Side-chain substitutions in a minibinder against a quinone oxidoreductase

The target was the FMN-dependent NADH:quinone oxidoreductase of Halocynthiibacter: MTTKVLRIDASARTQNSVSRDLADHAVSLIPDAEVTSRDIGQGLPHINETWVGATFTPPESRTEAQSEALALSDEILQEVQDADTIVISTPIYNFNIPSTLKAWIDQIGRAGVAFKYTENGPVGLLEDKRVVIALASGGTDIGSNVDFATDYLRFIFGFVGIKDVHFVLAKGDDNAEAHETLASLLGDRIAA

The starting binder had 63 residues and four helices: QSAYEQAKEMFYEIYMTMYPSKERLRRLWDFLRENFEGLAGMSSEELGDMSPAEFFRIMEEER

Co-folded model of the target and the binder:
């Protein structure tokens, strides 16, 4: 029984990153994991006018520049769609998600692929799956009125159809509680 | 300003917000039905199932 895991790392640090370390532990708990990794800590292209125009252009009519602009979005969407479980490591920067994680989200936000509009509002099109977010908050109180990251992440995943979203706080010194939470989240899948 | 250009502007306005009001969506769909023969007979469900690229394919052919 193979579990397809998509791992996203958003910390600007590649070493001594508490969020990356907690995500390492999370992935280690998933038996028979087939891991696809995307490290976005050093950035991703921002969506721009060419990108938006490309999403309006039928594939057969796209310019080379438009096709190139959407290639990353197509790849990222395929990674998300293929995954059974997504593990994200991310810090809080300036009370919010890193700009690079927002760029990743923007690459997913494709009308007709990730969501559609109906008379009753938008409907998410992506298949639901478990998302575990190893969050390094620094001094930001998660869930407080200065946390502009966690409610946004829960909302935007839900907007595209992914509702099974969980946050686990990564700490520098003592992650026993976080490890216990991860075992509970992944143990539920095992116990069921 | 042509029907094509008006539709393009309405698509930018709606699809860049990701959460348009029902009124703005209805106005777009009504405009498309009124101005593009390939869309004129489509229900709201049929229009909602189309991607922007599919709309533009029809709109380009009728431009």
């Amino acid at each position: 029984m193979t579990t397809k895991v998509l791992r996203i790392d958003a910390s600007a640090r590649t070493q001594n990153s508490v969020s990356r370390d907690l995500a390492d532990h999370a992935v280690s708990l998933i038996p028979d994991a087939e891991v696809t990794s995307r490290d976005i800590g050093q950035g991703l292209p921002h969506i721009n006018e060419t990108w938006v125009g490309a999403t309006f252009t039928p594939p057969e009519s796209r310019t080379e520049a438009q096709s190139e602009a959407l290639a990353l979005s197509d790849e990222i969407l395929q990674e998300v769609q293929d995954a059974d479980t997504i593990v994200i490591s991310t810090p809080i920067y300036n009370f919010n998600i890193p700009s690079t994680l927002k760029a990743w989200i923007d690459q997913i936000g494709r009308a007709g692929v990730a969501f559609k509009y109906t008379e009753n509002g938008p409907v998410g099109l992506l298949e639901d799956k478990r998302v575990v977010i190893a969050l390094a908050s620094g001094g930001t109180d998660i869930g407080s009125n200065v946390d502009f990251a966690t409610d946004y992440l829960r909302f935007i995943f839900g907007f595209v159809g992914i509702k099974d979203v969980h946050f686990v706080l990564a700490k520098g010194d003592d992650n026993a509680e976080a490890h216990e939470t991860l075992a509970s989240l992944l143990g539920d899948r095992i116990a069921a | 300003q042509s029907a094509y250009e008006q539709a393009k502007e309405m698509f930018y306005e709606i699809y860049m917000t990701m959460y348009p009001s029902k009124e703005r969506l209805r106005r777009l769909w009504d405009f498309l039905r009124e101005n593009f023969e390939g869309l004129a007979g489509m229900s709201s469900e049929e229009l909602g199932d189309m991607s922007p690229a599919e709309f533009f394919r029809i709109m380009e052919e009728e431009r």

The site included target V52, F56 and P58, and a second stretch from target F115 to P122. Binder helices 1 and 4 met target F56, while helix 2 and the loop before it lay against target Y117. All structures and effects below were computed with a structural model and, though plausible, remain untested. Each mutant was compared with its parent, the best design up to that point.

The first mutant combined K22R, G48L and A53W. Binder K22 had rested on target N120, G48 had grazed target K116 and Y117, and A53 had skirted target T55 to P58. A large loss was predicted. The binder could no longer be placed reliably, perhaps because two small residues had become bulky.

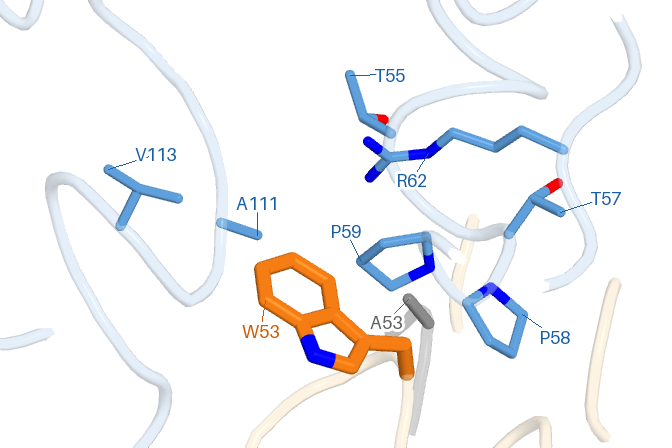
A53W near target T55, T57 and P58, with the old side chain gray, the new one orange and the target blue. The close-ups each come from a single predicted structure, whose polar contacts are dashed; the discussion ignores those that don't recur across predictions.

Next came L25F, A53S and F56K. Binder L25 had touched target Y117, A53 had skirted target T55 to P58, and binder F56 had met the target's own F56. The calculation strongly disfavored the set and found no dependable pose. Replacing a ring with a charge was a plausible cause, but was not tested alone.

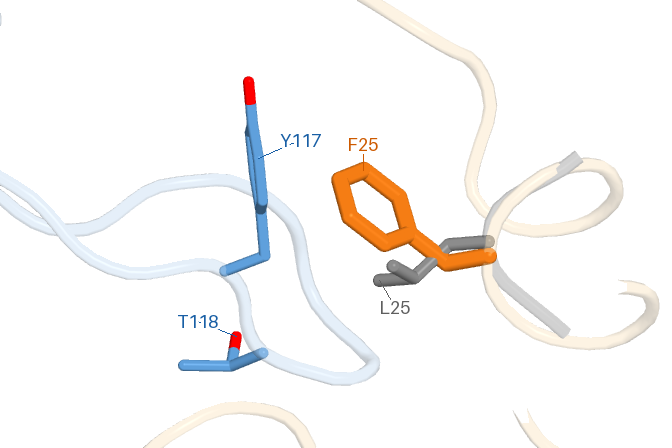
L25F beside target Y117 and T118, with the mutant overlaid on the parent's pose.

Y19P replaced a binder loop tyrosine that lay against target P122. It gave a predicted gain and was kept. The proline only brushed target Y117 and P122. Binder L25 gained contact with target T118, while binder M18 lost its backbone hydrogen bond to target Y117. Proline may have helped by stiffening the loop.

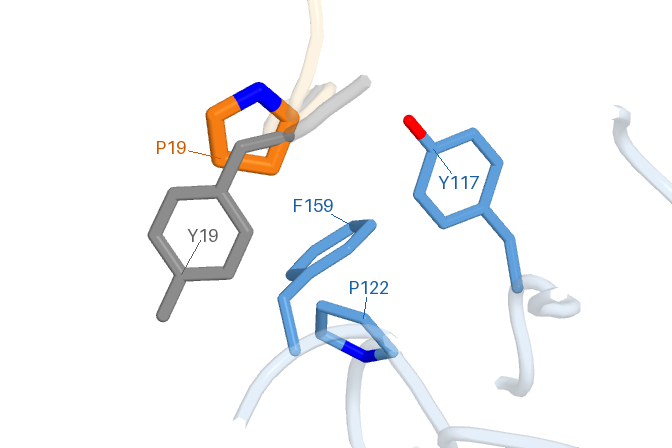
Y19P with target Y117, P122 and F159.

Y12K, I14R and K22N altered binder residues that had touched, respectively, target V52 and F56, target Y117, and target N120. By the model, this mutant was far less likely to bind. No reliable complex emerged, possibly because two new charges faced largely nonpolar surfaces.

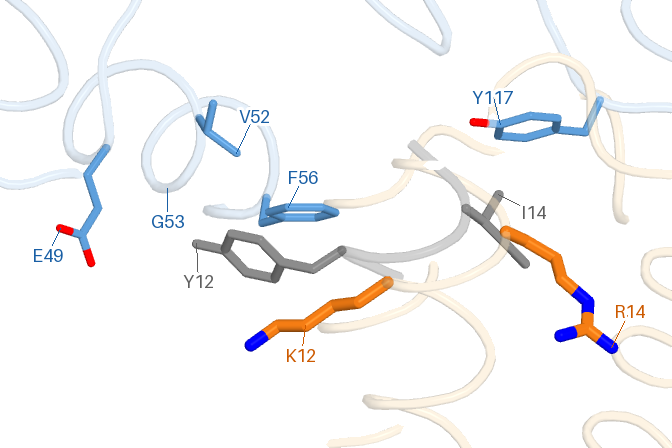
Y12K and I14R with target V52, F56 and Y117.

Q6R, K8R and S44N followed. Of these binder positions only S44, in helix 3, had a steady contact, hydrogen bonding to target E119. The set was expected to help and became the parent. Binder N44 preserved the bond, and R8 just reached target G53 and F56, but the credit could not be divided.

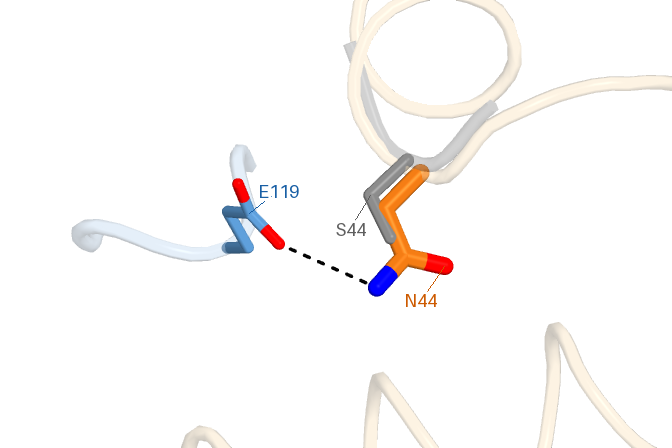
S44N beside target E119.

L25I changed a helix 2 leucine that sat against target Y117 and T118. It was predicted to weaken binding. The isoleucine retained only target Y117, which binder W29 now also touched. Branching closer to the backbone may have fitted less well in this parent.

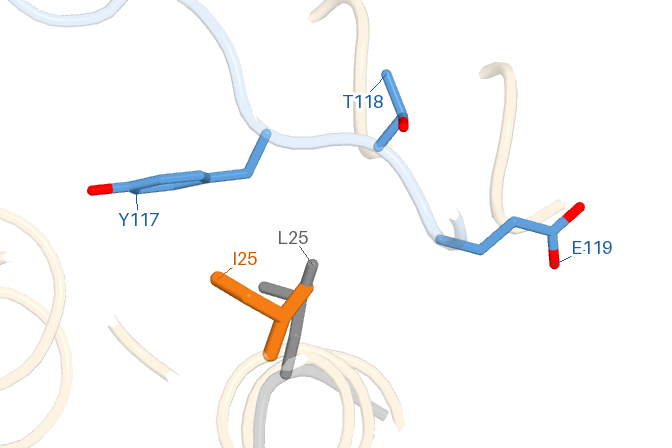
L25I with target Y117, T118 and E119.

L25I was then combined with I14L and K22P. Binder I14 and L25 had both touched target Y117, and K22 had touched target N120. The calculation favored the combination, and all three were carried forward. Binder L14 added a backbone hydrogen bond to target Y117, P22 and I25 reached target G121, P20 met target P122 and F159, and R26 bonded to the backbone of target E119. Proline near the start of helix 2 may have reseated this segment. A substitution disfavored alone could thus belong to a favored set.

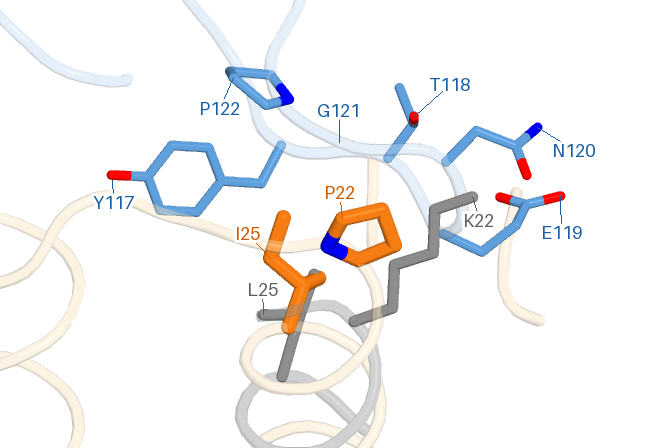
L25I and K22P along target Y117 to P122.

F56M replaced the helix 4 ring that lay against target F56. The predicted loss was large. Methionine still touched that residue, and binder Y15 now did too, but binder F11 lost it. Contacts from binder Y15 to target F115 and from binder P20 to target P122 also disappeared. The rigid ring probably organized an aromatic cluster in a way that a flexible chain could not.

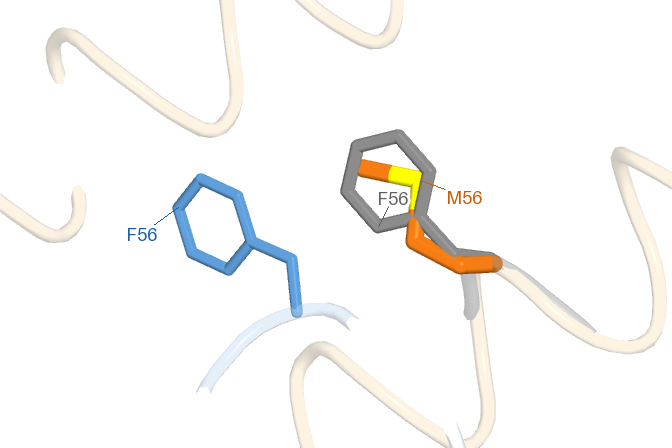
Binder F56M beside target F56.

R27E reversed a helix 2 charge that had no lasting target contact. It was expected to hurt. The glutamate made no contact either, and binder P20 parted from target F159. The contacts offered no clear explanation.

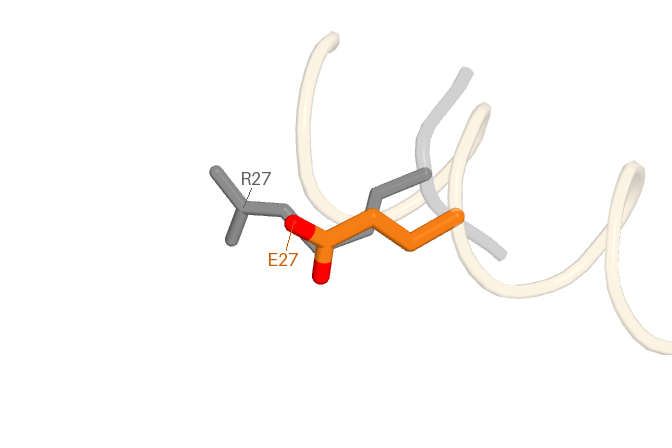
R27E, with no target residue near enough to draw.

R8F replaced the helix 1 arginine that grazed target G53 and F56. The prediction hardly moved, so the parent was retained. The ring settled on target F56, while binder P20 again lost target F159, suggesting that this loop contact was not decisive.

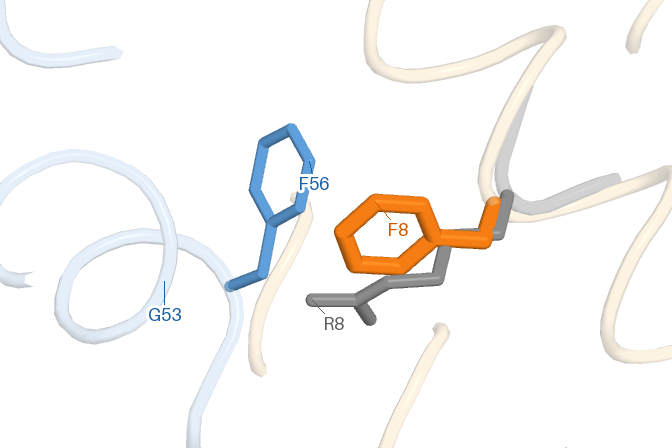
R8F with target G53 and F56.

T17S removed a methyl group from a helix 1 residue without a steady target partner. The model made this mutant less likely to bind. Serine also lacked a partner, though binder Y12 and M18 gained contacts and P20 lost target F159. The cause remained unclear.

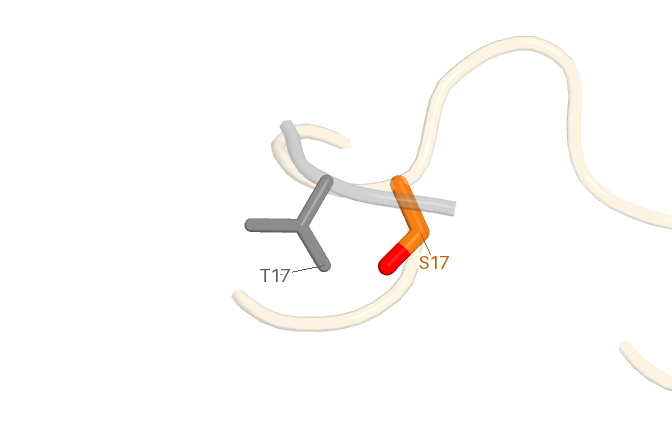
T17S, with no target residue within drawing range.

W29Y exchanged a helix 2 tryptophan that spanned target Y117, T118 and E119. It was predicted to weaken binding greatly. Tyrosine traded that packing for a hydrogen bond to the backbone of target Y117. Binder P20 and P22 lost contacts, although Y15, M18 and I25 gained some. Satisfying the hydroxyl may have displaced the nearby loop.

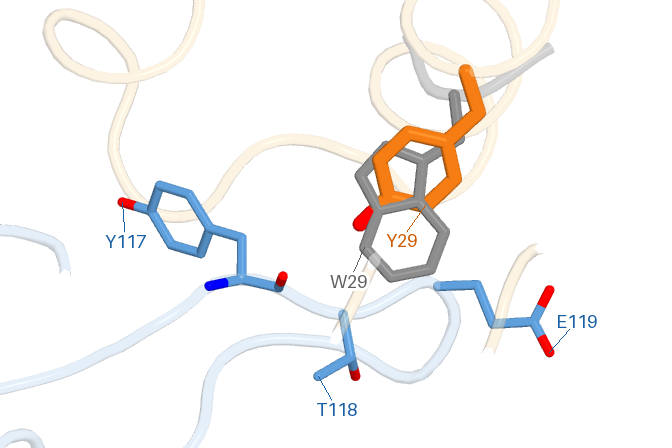
W29Y with target Y117, T118 and E119.

W29F changed the same tryptophan, together with D30A and L32I at binder positions lacking steady target contacts. The result was a predicted gain, and this mutant became the parent. Binder F29 only skimmed target Y117 to E119. In helix 1, R8 gained target F56, Y12 gained target E49, and Y15 gained target W51 while leaving target A111 and Y117. Binder L14 lost its backbone hydrogen bond. A smaller ring was therefore tolerable here, which cast suspicion on the earlier tyrosine's hydroxyl, although the accompanying substitutions might have compensated.

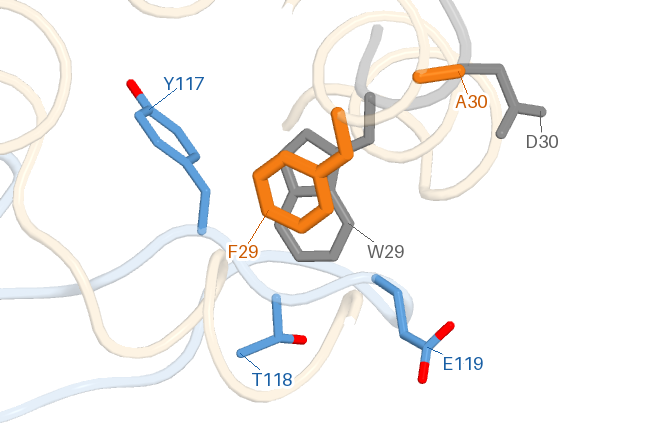
W29F and D30A with target Y117, T118 and E119.

Y15W enlarged a helix 1 tyrosine that nestled against target I47, W51 and V52 and hydrogen bonded to the backbone of target G109. The calculation strongly disfavored it. Tryptophan kept the packing but not the bond, and binder R8 lost target F56. This site probably required both the size and the hydroxyl of tyrosine.

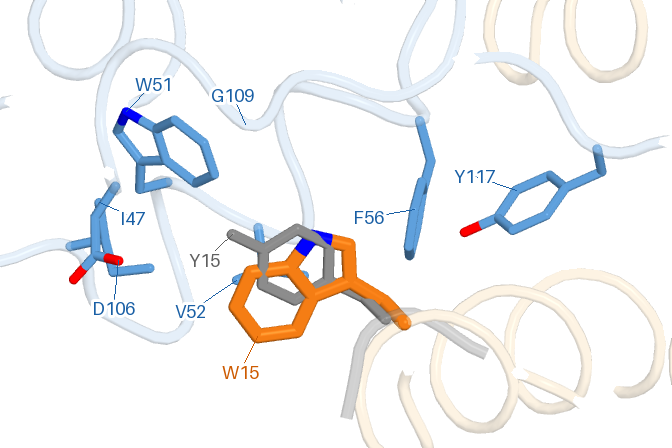
Y15W among target I47, W51, V52 and G109.

M16E altered a helix 1 methionine that by then had no steady target contact. It was predicted to strengthen binding and was kept. Glutamate made no steady contact either, while binder F29 settled against target E119. Any benefit was presumably indirect.

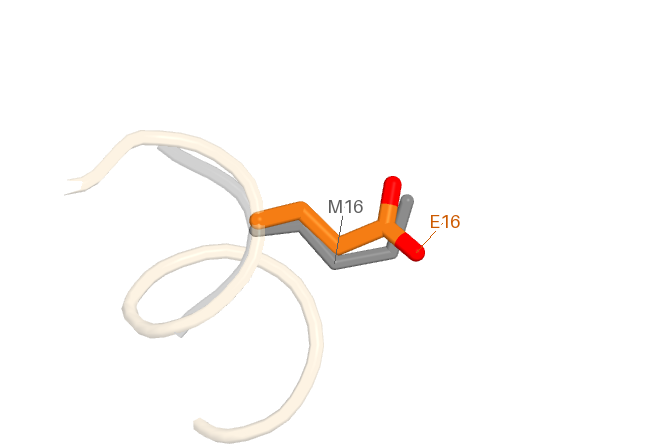
M16E, with no target residue close enough to show.

Y12D, A53I and E60R were made together. Binder Y12 had covered target E49, V52, G53 and F56, and A53 had grazed target F56 to P59. Binder E60 had touched target P58 and hydrogen bonded to target S61. The set was expected to hurt badly. Binder I53 packed more closely and R60 kept the bond, but D12 scarcely reached target V52 and F56, and binder M18, R26 and F29 lost contacts. Exchanging a broad ring for a short acid was a likely, though unisolated, cause.

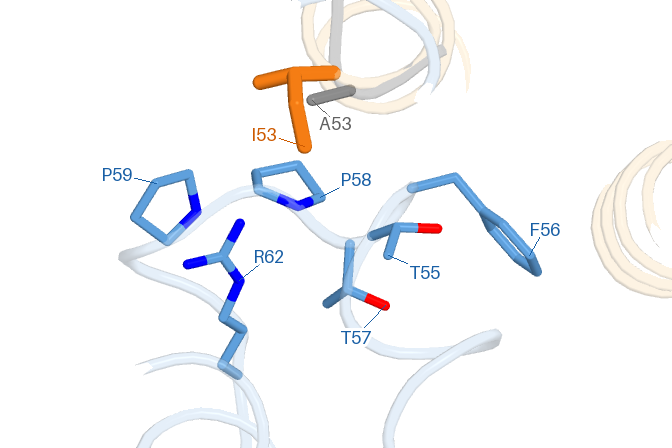
A53I with target F56, T57, P58 and P59.

R8F was tried again, now in a parent whose arginine rested on target F56. Predicted binding was essentially unchanged, and arginine stayed. The ring touched target G53 and F56, binder Y12 bonded to the backbones of target E49 and G53, and binder S51 met target G112. Extra contacts did not necessarily improve a design.

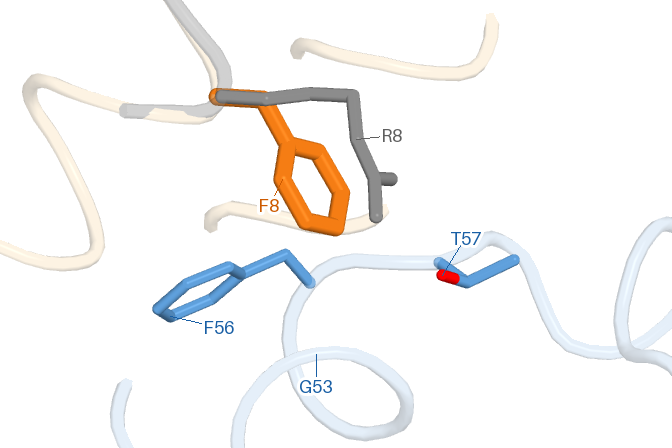
R8F with target G53, F56 and T57.

The best design was the parent established by M16E, which by the model was far more likely to bind than the starting binder. It carried Q6R, K8R, I14L, M16E, Y19P, K22P, L25I, W29F, D30A, L32I and S44N.

Its sequence was: QSAYERAREMFYELYETMPPSPERIRRLFAFIRENFEGLAGMSNEELGDMSPAEFFRIMEEER

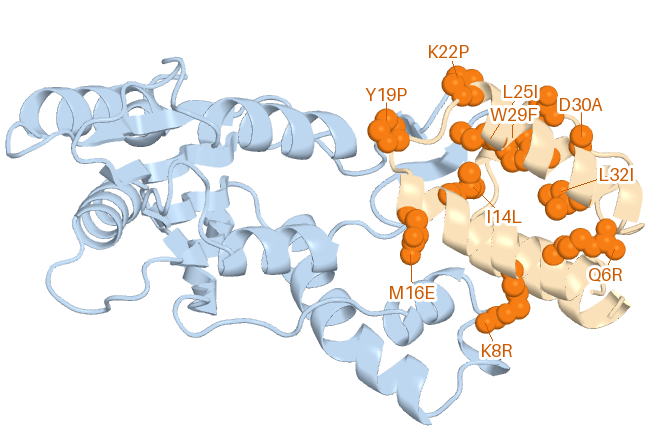
The final complex, with the target pale blue, the binder pale orange and side chains changed from the start as orange spheres.

Overall, the predictions favored aromatic binder residues F11, Y12 and F56 around target F56, with binder Y15 packing on target I47, W51 and V52 and bonding to target G109. Along target F115 to P122, they favored nonpolar binder L14, M18, I25 and F29 and prolines at 19, 20 and 22, although several of these arrived only in combinations. Polar contacts completed the interface: binder R26 and N44 with target E119, binder D49 with target K116, binder R57 with target E60, and binder E60 with target S61. Binder position 8 accepted arginine or phenylalanine. The calculation argued most clearly against Y15W, W29Y and F56M, less strongly against T17S, R27E and L25I alone, and against every set that put a charge at binder position 12, 14 or 56.